Engineer: The target is the Fe2OG dioxygenase domain-containing protein from Emiliania huxleyi.

Target sequence: MGSMLLDGLGRSWHYDGSDFVATLMVQQADEGGDFDFAPFIRTRCGGGGGDAENFARVRELFDGAYAGRRTTRAEAGTVQLFNGCRSLHRVRTAFGPTARITAVLSYDSNPPCAQQLPSLEANVRNYGERVRDSAVWLRAQEERRRLCAGVESPPPFETEG

Starting minibinder: MKIIEVDEDIAIITLRNLDPSPVRLRLDDANFEISIDDAEVIIEMIDENGKPSDESSVPVAKL

A model of the two together, with the target as the first chain:
Amino acid sequence: MGSMLLDGLGRSWHYDGSDFVATLMVQQADEGGDFDFAPFIRTRCGGGGGDAENFARVRELFDGAYAGRRTTRAEAGTVQLFNGCRSLHRVRTAFGPTARITAVLSYDSNPPCAQQLPSLEANVRNYGERVRDSAVWLRAQEERRRLCAGVESPPPFETEG
Amino acid sequence: MKIIEVDEDIAIITLRNLDPSPVRLRLDDANFEISIDDAEVIIEMIDENGKPSDESSVPVAKL
Repeated sequence: MGSMLLDGLGRSWHYDGSDFVATLMVQQADEGGDFDFAPFIRTRCGGGGGDAENFARVRELFDGAYAGRRTTRAEAGTVQLFNGCRSLHRVRTAFGPTARITAVLSYDSNPPCAQQLPSLEANVRNYGERVRDSAVWLRAQEERRRLCAGVESPPPFETEG
Repeated sequence: MKIIEVDEDIAIITLRNLDPSPVRLRLDDANFEISIDDAEVIIEMIDENGKPSDESSVPVAKL
């Protein structure tokens, strides 16, 4: 995973693919753009299925009834770090003429070769058919295979993120 | 820079206090260092010895 600069239109509830994410608020919107998250609501990254997903609490979260939900609204110049692969999170819709702009950086706590990553098909399901032809994505995948040649890695998983 | 909040769920740091000193913190099972170099913010995951531990990350954001 890497870094990217996102302009703020909001983001639906999701988990990240990487263990940790840092966001730097470069420019905060006039209204909205609050950050909601449910810390560690699932017990492991990558889905895993079953009880690990904690669907009962996720349903509460979607219904607005989850007592463990936290909300922040960062001013410009604020860095937030959290575990995005286990903590369901979203950015509420932003409004007004000032664009919400964040720099987003991703981090993994395990060596690249030890991580269980989504299969190509799981990535296509999550991000669309363009993943198959993305030169950046394909180079990153080839680089990982090169760096990990001769090292045993977990099989890919098929669960959506 | 100044730590606003650090607990087991999230770390929140402000860069606006004009103190250039780096910040180190622990979140979950990982350690991080946040520093400023020539108008860039560098956010690195570090190991117990203070060395970067994630080769796939891009630790720099531009202010």

Analyst: All structures and binding outcomes here are computed predictions, not measurements.

Engineer: Does the binder substitution Asp9Gln disrupt association with the target?

Analyst: No, predicted association is about the same. This loop residue trades its salt bridge with target Arg70 for a hydrogen bond, and packs against target Phe40 as well as Pro39. The changes may offset each other. The starting design remains the baseline.

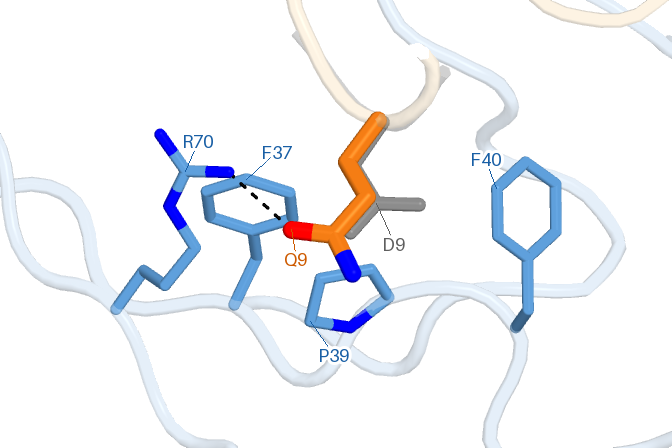
Asp9Gln near target Pro39, Phe40 and Arg70, with the old side chain gray, the new one orange and target residues blue. Each close-up shows one of several predicted models, with close polar atoms joined by dashes; some don't hold up in repeat predictions, and the text doesn't count them.

Engineer: Do Asp29Lys, Ile43Gln and Ser57Glu together hurt binding?

Analyst: Yes, predicted binding suffers badly, and no reliable pose emerges. Binder Asp29 and Ser57 only graze the target, whereas Ile43 packs against target Ala22, Val79 and Tyr107. Polar glutamine may suit that hydrophobic patch poorly, though its effect isn't isolated.

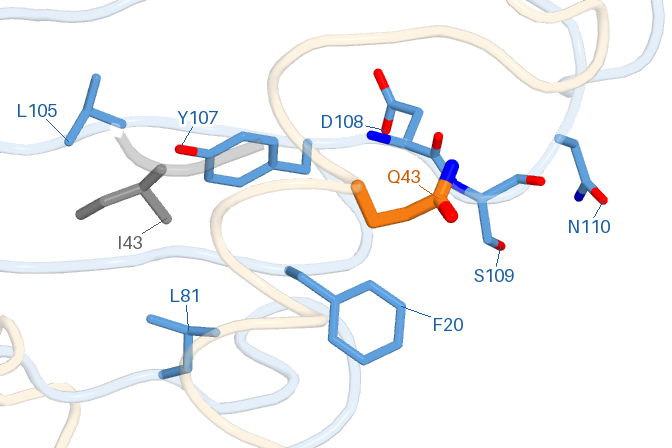
Ile43Gln overlaid on the baseline pose, near target Leu105 and Tyr107.

Engineer: Is the variant with Glu5Lys, Ala11Glu and Ile12Leu predicted to strengthen or weaken binding?

Analyst: To weaken it greatly, leaving its placement uncertain. In the baseline, Glu5 forms a salt bridge with target Arg70, Ala11 pairs backbones with target Leu81, and Ile12 rests on target Gln80. Charge repulsion at the arginine or a carboxylate beside the leucine could each contribute.

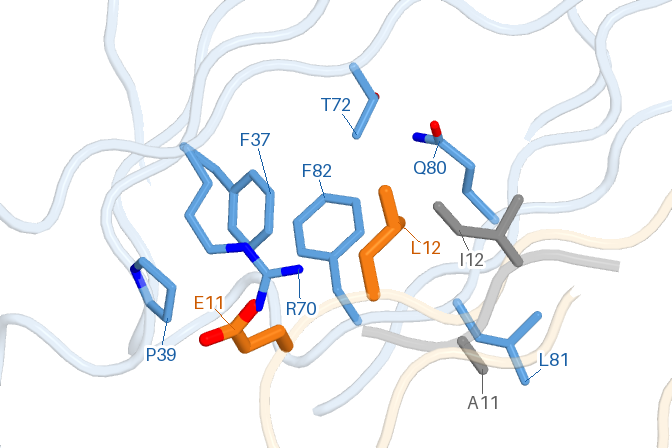
Ile12Leu and Ala11Glu on the baseline pose, near target Gln80 and Leu81.

Engineer: Do Glu8Met, Ile10Met and Val41Ile disrupt association?

Analyst: Yes, severely in the prediction, with no dependable pose. Binder Glu8 and Val41 make little or no contact, but Ile10 packs against target Phe37, Gln80 and Phe82. Flexible methionine may fit there less well, although any of the three could be responsible.

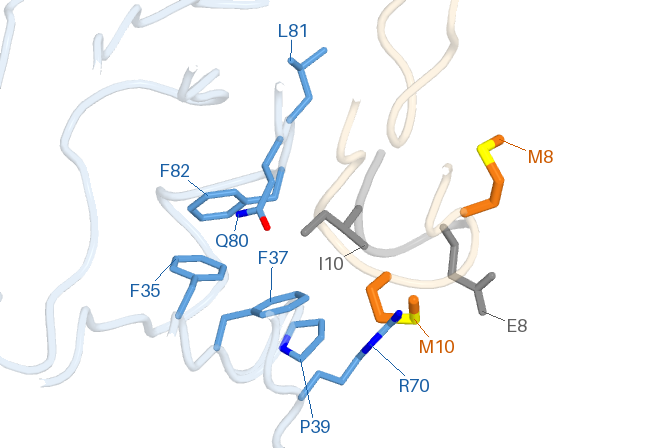
Ile10Met and Glu8Met on the baseline pose, near target Phe37, Gln80 and Phe82.

Engineer: Does Met45Glu hurt binding?

Analyst: Yes, it is predicted to hurt. Methionine lies against target Phe20, Tyr107, Asp108 and Ser109. Glutamate keeps only Tyr107, adding a hydrogen bond to it, and binder Ile43 loses target Ala22 and Val79. A negative charge probably suits this aromatic and acidic surface poorly.

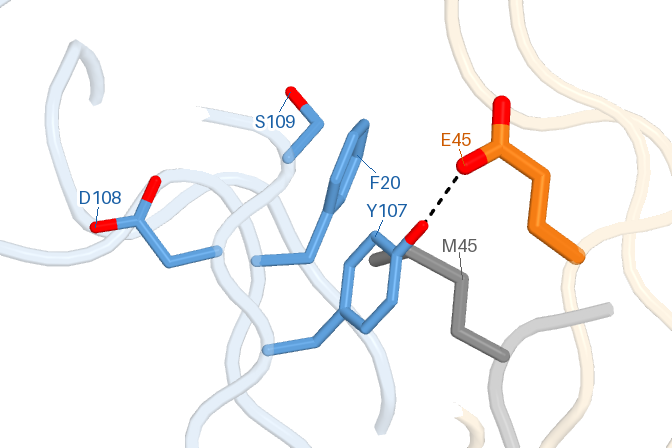
Met45Glu with target Phe20, Tyr107, Asp108 and Ser109.

Engineer: Should Ala11Met strengthen or weaken binding?

Analyst: It is predicted to weaken it sharply. The backbone hydrogen bond with target Leu81 survives, and methionine adds packing there, but binder Ile43 loses target Ala22 and Val79. The extra bulk may prop the neighbouring surfaces apart.

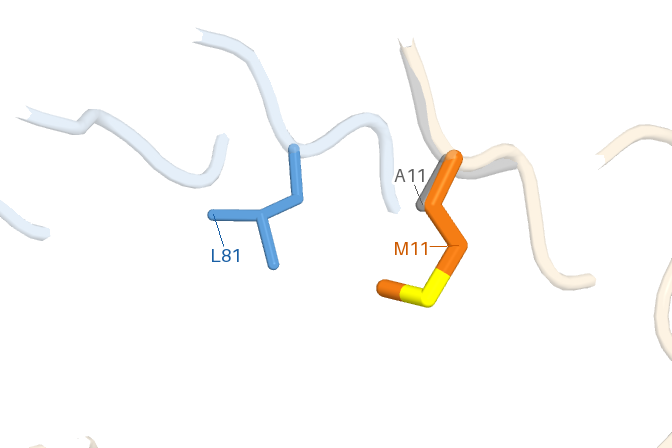
Ala11Met beside target Leu81.

Engineer: Do Leu25His, Phe32Ser and Asp54Gln disrupt association?

Analyst: Yes, modelled association is far poorer, with no trustworthy pose. In the baseline, Leu25 brushes target Leu81, Asp54 rests on target Tyr107, and Phe32 meets target Phe20, Leu81 and Tyr107. Removing that central ring plausibly leaves a cavity, but this trial can't apportion blame.

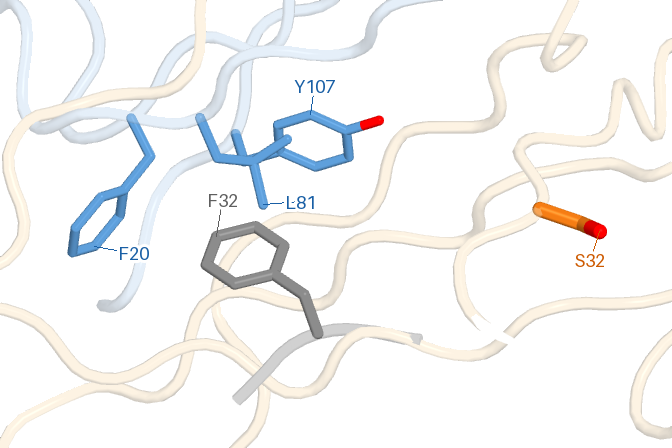
Phe32Ser on the baseline pose, with target Phe20, Leu81 and Tyr107.

Engineer: Does Ser56Val hurt binding?

Analyst: Yes, computed binding is weaker. Serine hardly reaches target Met1 and Gly2, while valine packs against target Met1, Leu105 and Tyr107. However, binder Phe32 loses target Tyr107, and binder Ile43 loses target Ala22 and Val79. The new packing seems to displace more valuable contacts.

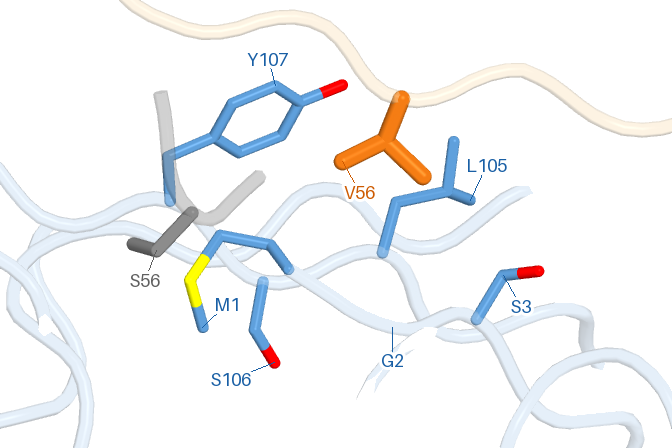
Ser56Val near target Met1, Leu105 and Tyr107, with the baseline overlaid on the new pose.

Engineer: Do Asp29Tyr, Val58Thr and Ala61Phe strengthen or weaken binding?

Analyst: They are predicted to weaken it greatly, and the pose is unresolved. The original residues only skim the target: Asp29 at target Phe20 and Ser109, Val58 at target Leu105, and Ala61 at target Leu24 and Ala103. Such light contacts don't explain the loss.

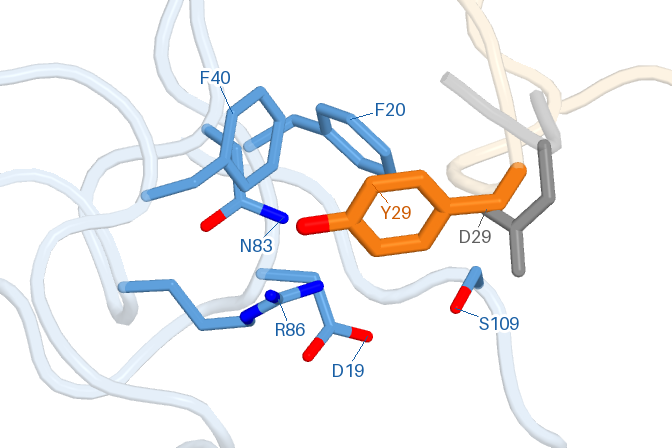
Asp29Tyr on the baseline pose, near target Phe20 and Ser109.

Engineer: Do Ile10Asn, Ile13Met and Phe32Asp disrupt association?

Analyst: Yes, heavy disruption is predicted, without a credible pose. Binder Ile10 and Phe32 both sit against target aromatic rings, and binder Ile13 pairs backbones with target Val79. Making the two hydrophobic anchors polar is a likely cause, though the effects can't be separated.

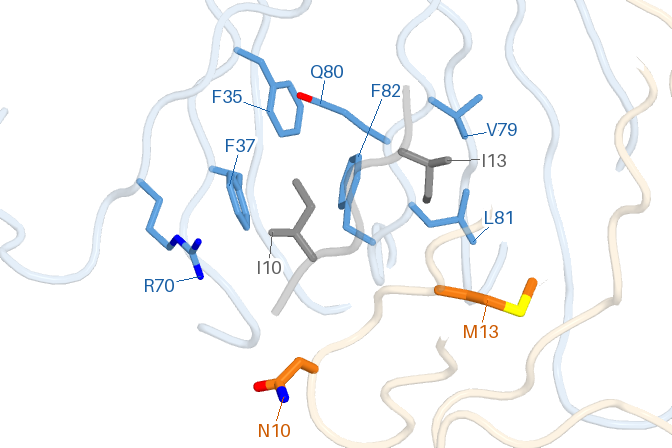
Ile10Asn and Ile13Met on the baseline pose, near target Phe37, Val79 and Phe82.

Engineer: Does Asp9Ser hurt binding?

Analyst: No, it is predicted to help, and it joins the baseline. Serine keeps target Pro39, adds Phe40 and replaces the Arg70 salt bridge with a hydrogen bond. Glutamine does likewise without benefit, so these contacts alone don't explain the gain.

Perhaps the smaller residue lets the adjoining strand settle: binder Ile13 gains packing against target Val79, while binder Ile12 leaves target Gln80. Binder Arg16 also bonds to target Ala76's backbone, and binder Asp28 bridges to target Arg86, but both contacts appear in poorer variants too.

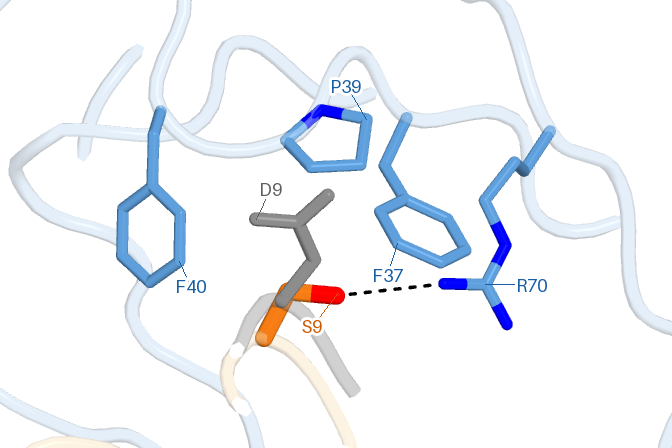
Asp9Ser with target Pro39, Phe40 and Arg70.

Engineer: Is Ile34Phe expected to strengthen or weaken binding?

Analyst: To weaken it greatly. Isoleucine only grazes target Leu81, whereas phenylalanine presses against it and Val79. Binder Ile12 gains target Thr72, but binder Ser9 loses its hydrogen bond to target Arg70, and binder Ile13 and Ile43 lose packing against target Val79 and Ala22, respectively. The ring may act as a wedge.

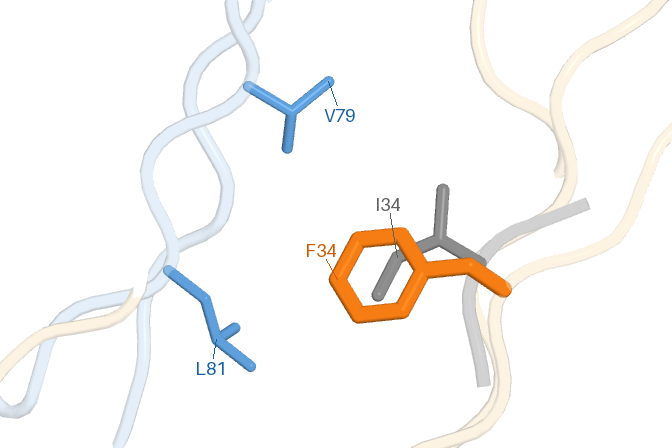
Ile34Phe beside target Val79 and Leu81.

Engineer: Do Ile10Leu, Asp54Gln and Ser56Gly disrupt association?

Analyst: No, predicted association is promoted, and all three enter the baseline. Leu10 keeps target Phe37 and exchanges Gln80 and Phe82 for Arg70. Binder Asp54 and Ser56 have no stable contacts in the outgoing baseline. Gln54 now packs against target Tyr107, Asp108 and Pro111 and hydrogen-bonds to Asp108's backbone, while Gly56 brushes target Leu105 and Tyr107. Binder Leu15 also gains target Leu24.

A longer, neutral amide plausibly suits that acidic loop. Still, no substitution earns sole credit, and Asp54Gln doesn't rescue the earlier variant carrying Leu25His and Phe32Ser.

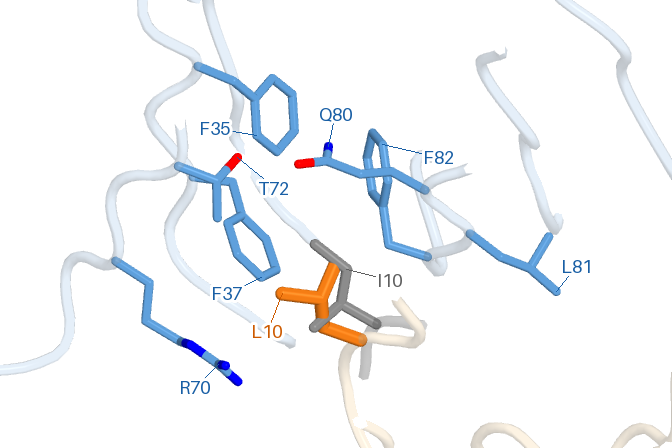
Ile10Leu with target Phe37, Arg70, Gln80 and Phe82.

Engineer: Does Ile13Val hurt binding?

Analyst: No, predicted binding is essentially unchanged, so the baseline keeps isoleucine. The shorter valine retains the backbone hydrogen bond with target Val79 but stops packing against it. Binder Ile34 picks up that packing, which may compensate.

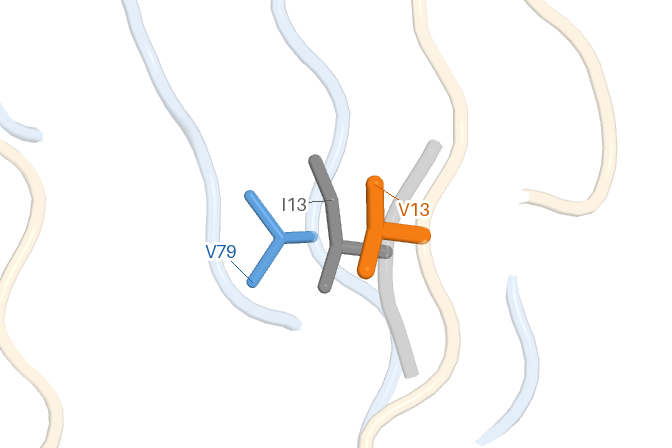
Ile13Val beside target Val79.

Engineer: Do Arg16Lys, Asp28Ala and Ile43Lys strengthen or weaken binding?

Analyst: They are predicted to weaken it severely, with no reliable placement. Binder Arg16 is marginal, but Asp28 contacts target Phe20 and Phe40 and bridges to Arg86, while binder Ile43 covers target Ala22, Val79, Leu105 and Tyr107. Removing the bridge and burying a charge could both be costly.

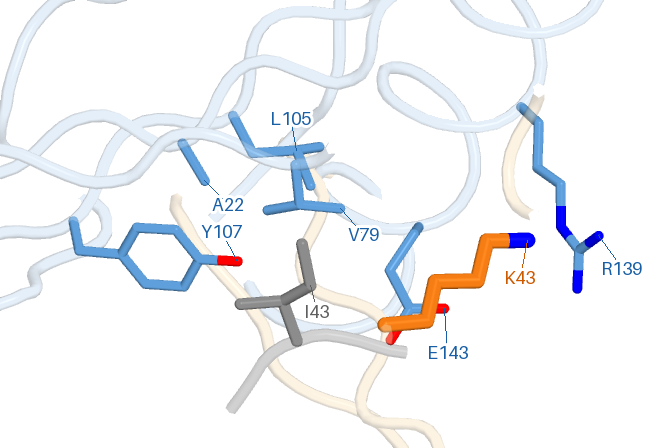
Ile43Lys on the baseline pose, with target Ala22, Val79, Leu105 and Tyr107.

Engineer: Does Glu8Asp disrupt association?

Analyst: No, modelled association is practically unaffected, and the baseline stands. Either acidic side chain only brushes target Phe40, so shortening this loop residue probably changes little.

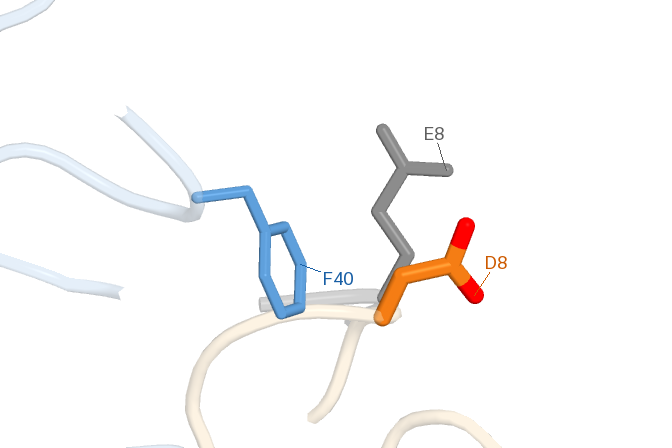
Glu8Asp beside target Phe40.

Engineer: Do Glu5Asp, Leu27Val and Gly56Gln hurt binding?

Analyst: Yes, they are predicted to hurt. Asp5 loses the salt bridge to target Arg70, and Val27 scarcely reaches target Phe20, Leu81 and Phe82, where leucine packs. Gln56 gains packing against target Leu105 and Tyr107 and a hydrogen bond to Ser106's backbone, and binder Leu10 gains target Phe82. Lost reach may outweigh these gains, or bulk at binder position 56 may itself be unhelpful.

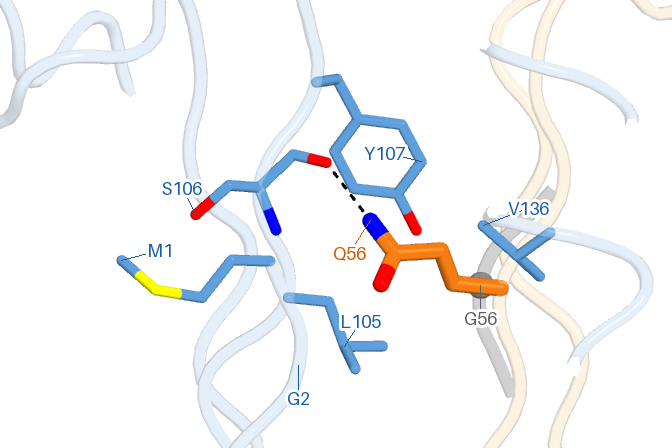
Gly56Gln near target Leu105, Ser106 and Tyr107, with the baseline overlaid on the new pose.

Engineer: Is the variant with Thr14Phe, Asp29Ile and Lys62Trp predicted to strengthen or weaken binding?

Analyst: To weaken it greatly, with no convincing pose. The original residues lightly touch target Gly77, Phe20 and Val26, respectively. All three positions turn hydrophobic, but the contacts offer no clear explanation.

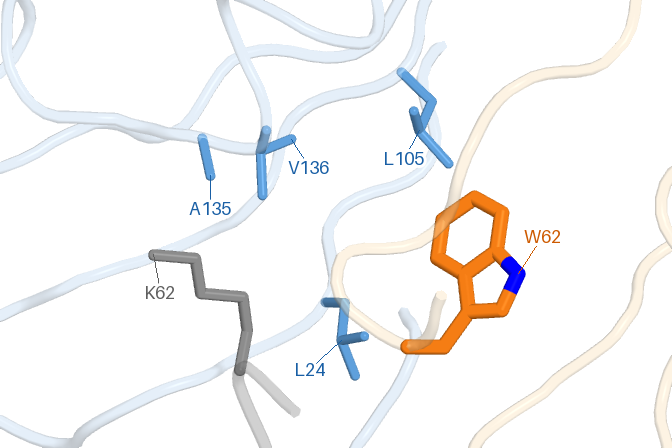
Lys62Trp on the baseline pose, near target Leu24 and Leu105.

Engineer: Which design is best overall?

Analyst: The baseline carrying Asp9Ser, Ile10Leu, Asp54Gln and Ser56Gly, predicted to bind far better than the starting design.

Its sequence: MKIIEVDESLAIITLRNLDPSPVRLRLDDANFEISIDDAEVIIEMIDENGKPSQEGSVPVAKL

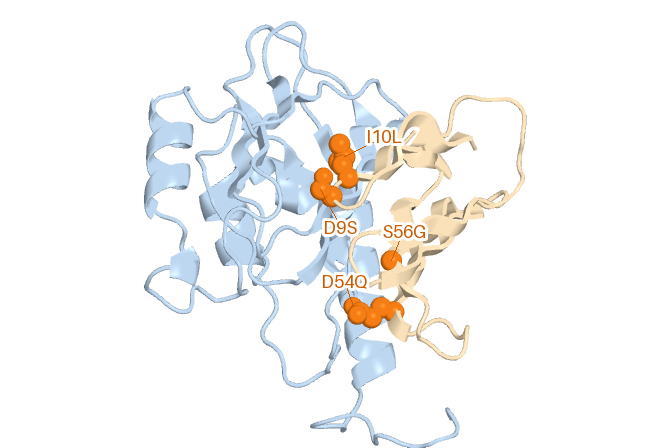
The final complex, with the target pale blue, the binder pale orange and side chains that differ from the start as orange spheres.

Engineer: What does this target want from a binder?

Analyst: The predictions favor backbone pairing from binder Ala11, Ile13 and Leu15 to target Leu81, Val79 and Gly77. Alongside it, they favor hydrophobic side chains at binder Leu27, Phe32, Ile43 and Met45, covering the surface around target Phe20, Leu81 and Tyr107, with binder Leu10 against target Phe37.

Around that core, the favored design meets target Arg70 with acidic Glu5 and Asp7 and a small, polar Ser9, and target Arg86 with Asp28. It places neutral Gln54 by target Asp108 and keeps position 56 tiny, though these two are supported only together with Leu10.

The predictions argue against polar or charged residues in the hydrophobic core, extra bulk at binder positions 11, 34 and 56, and probably shorter side chains at 5 and 27. New contacts seem to offer little when they come at the expense of existing core packing.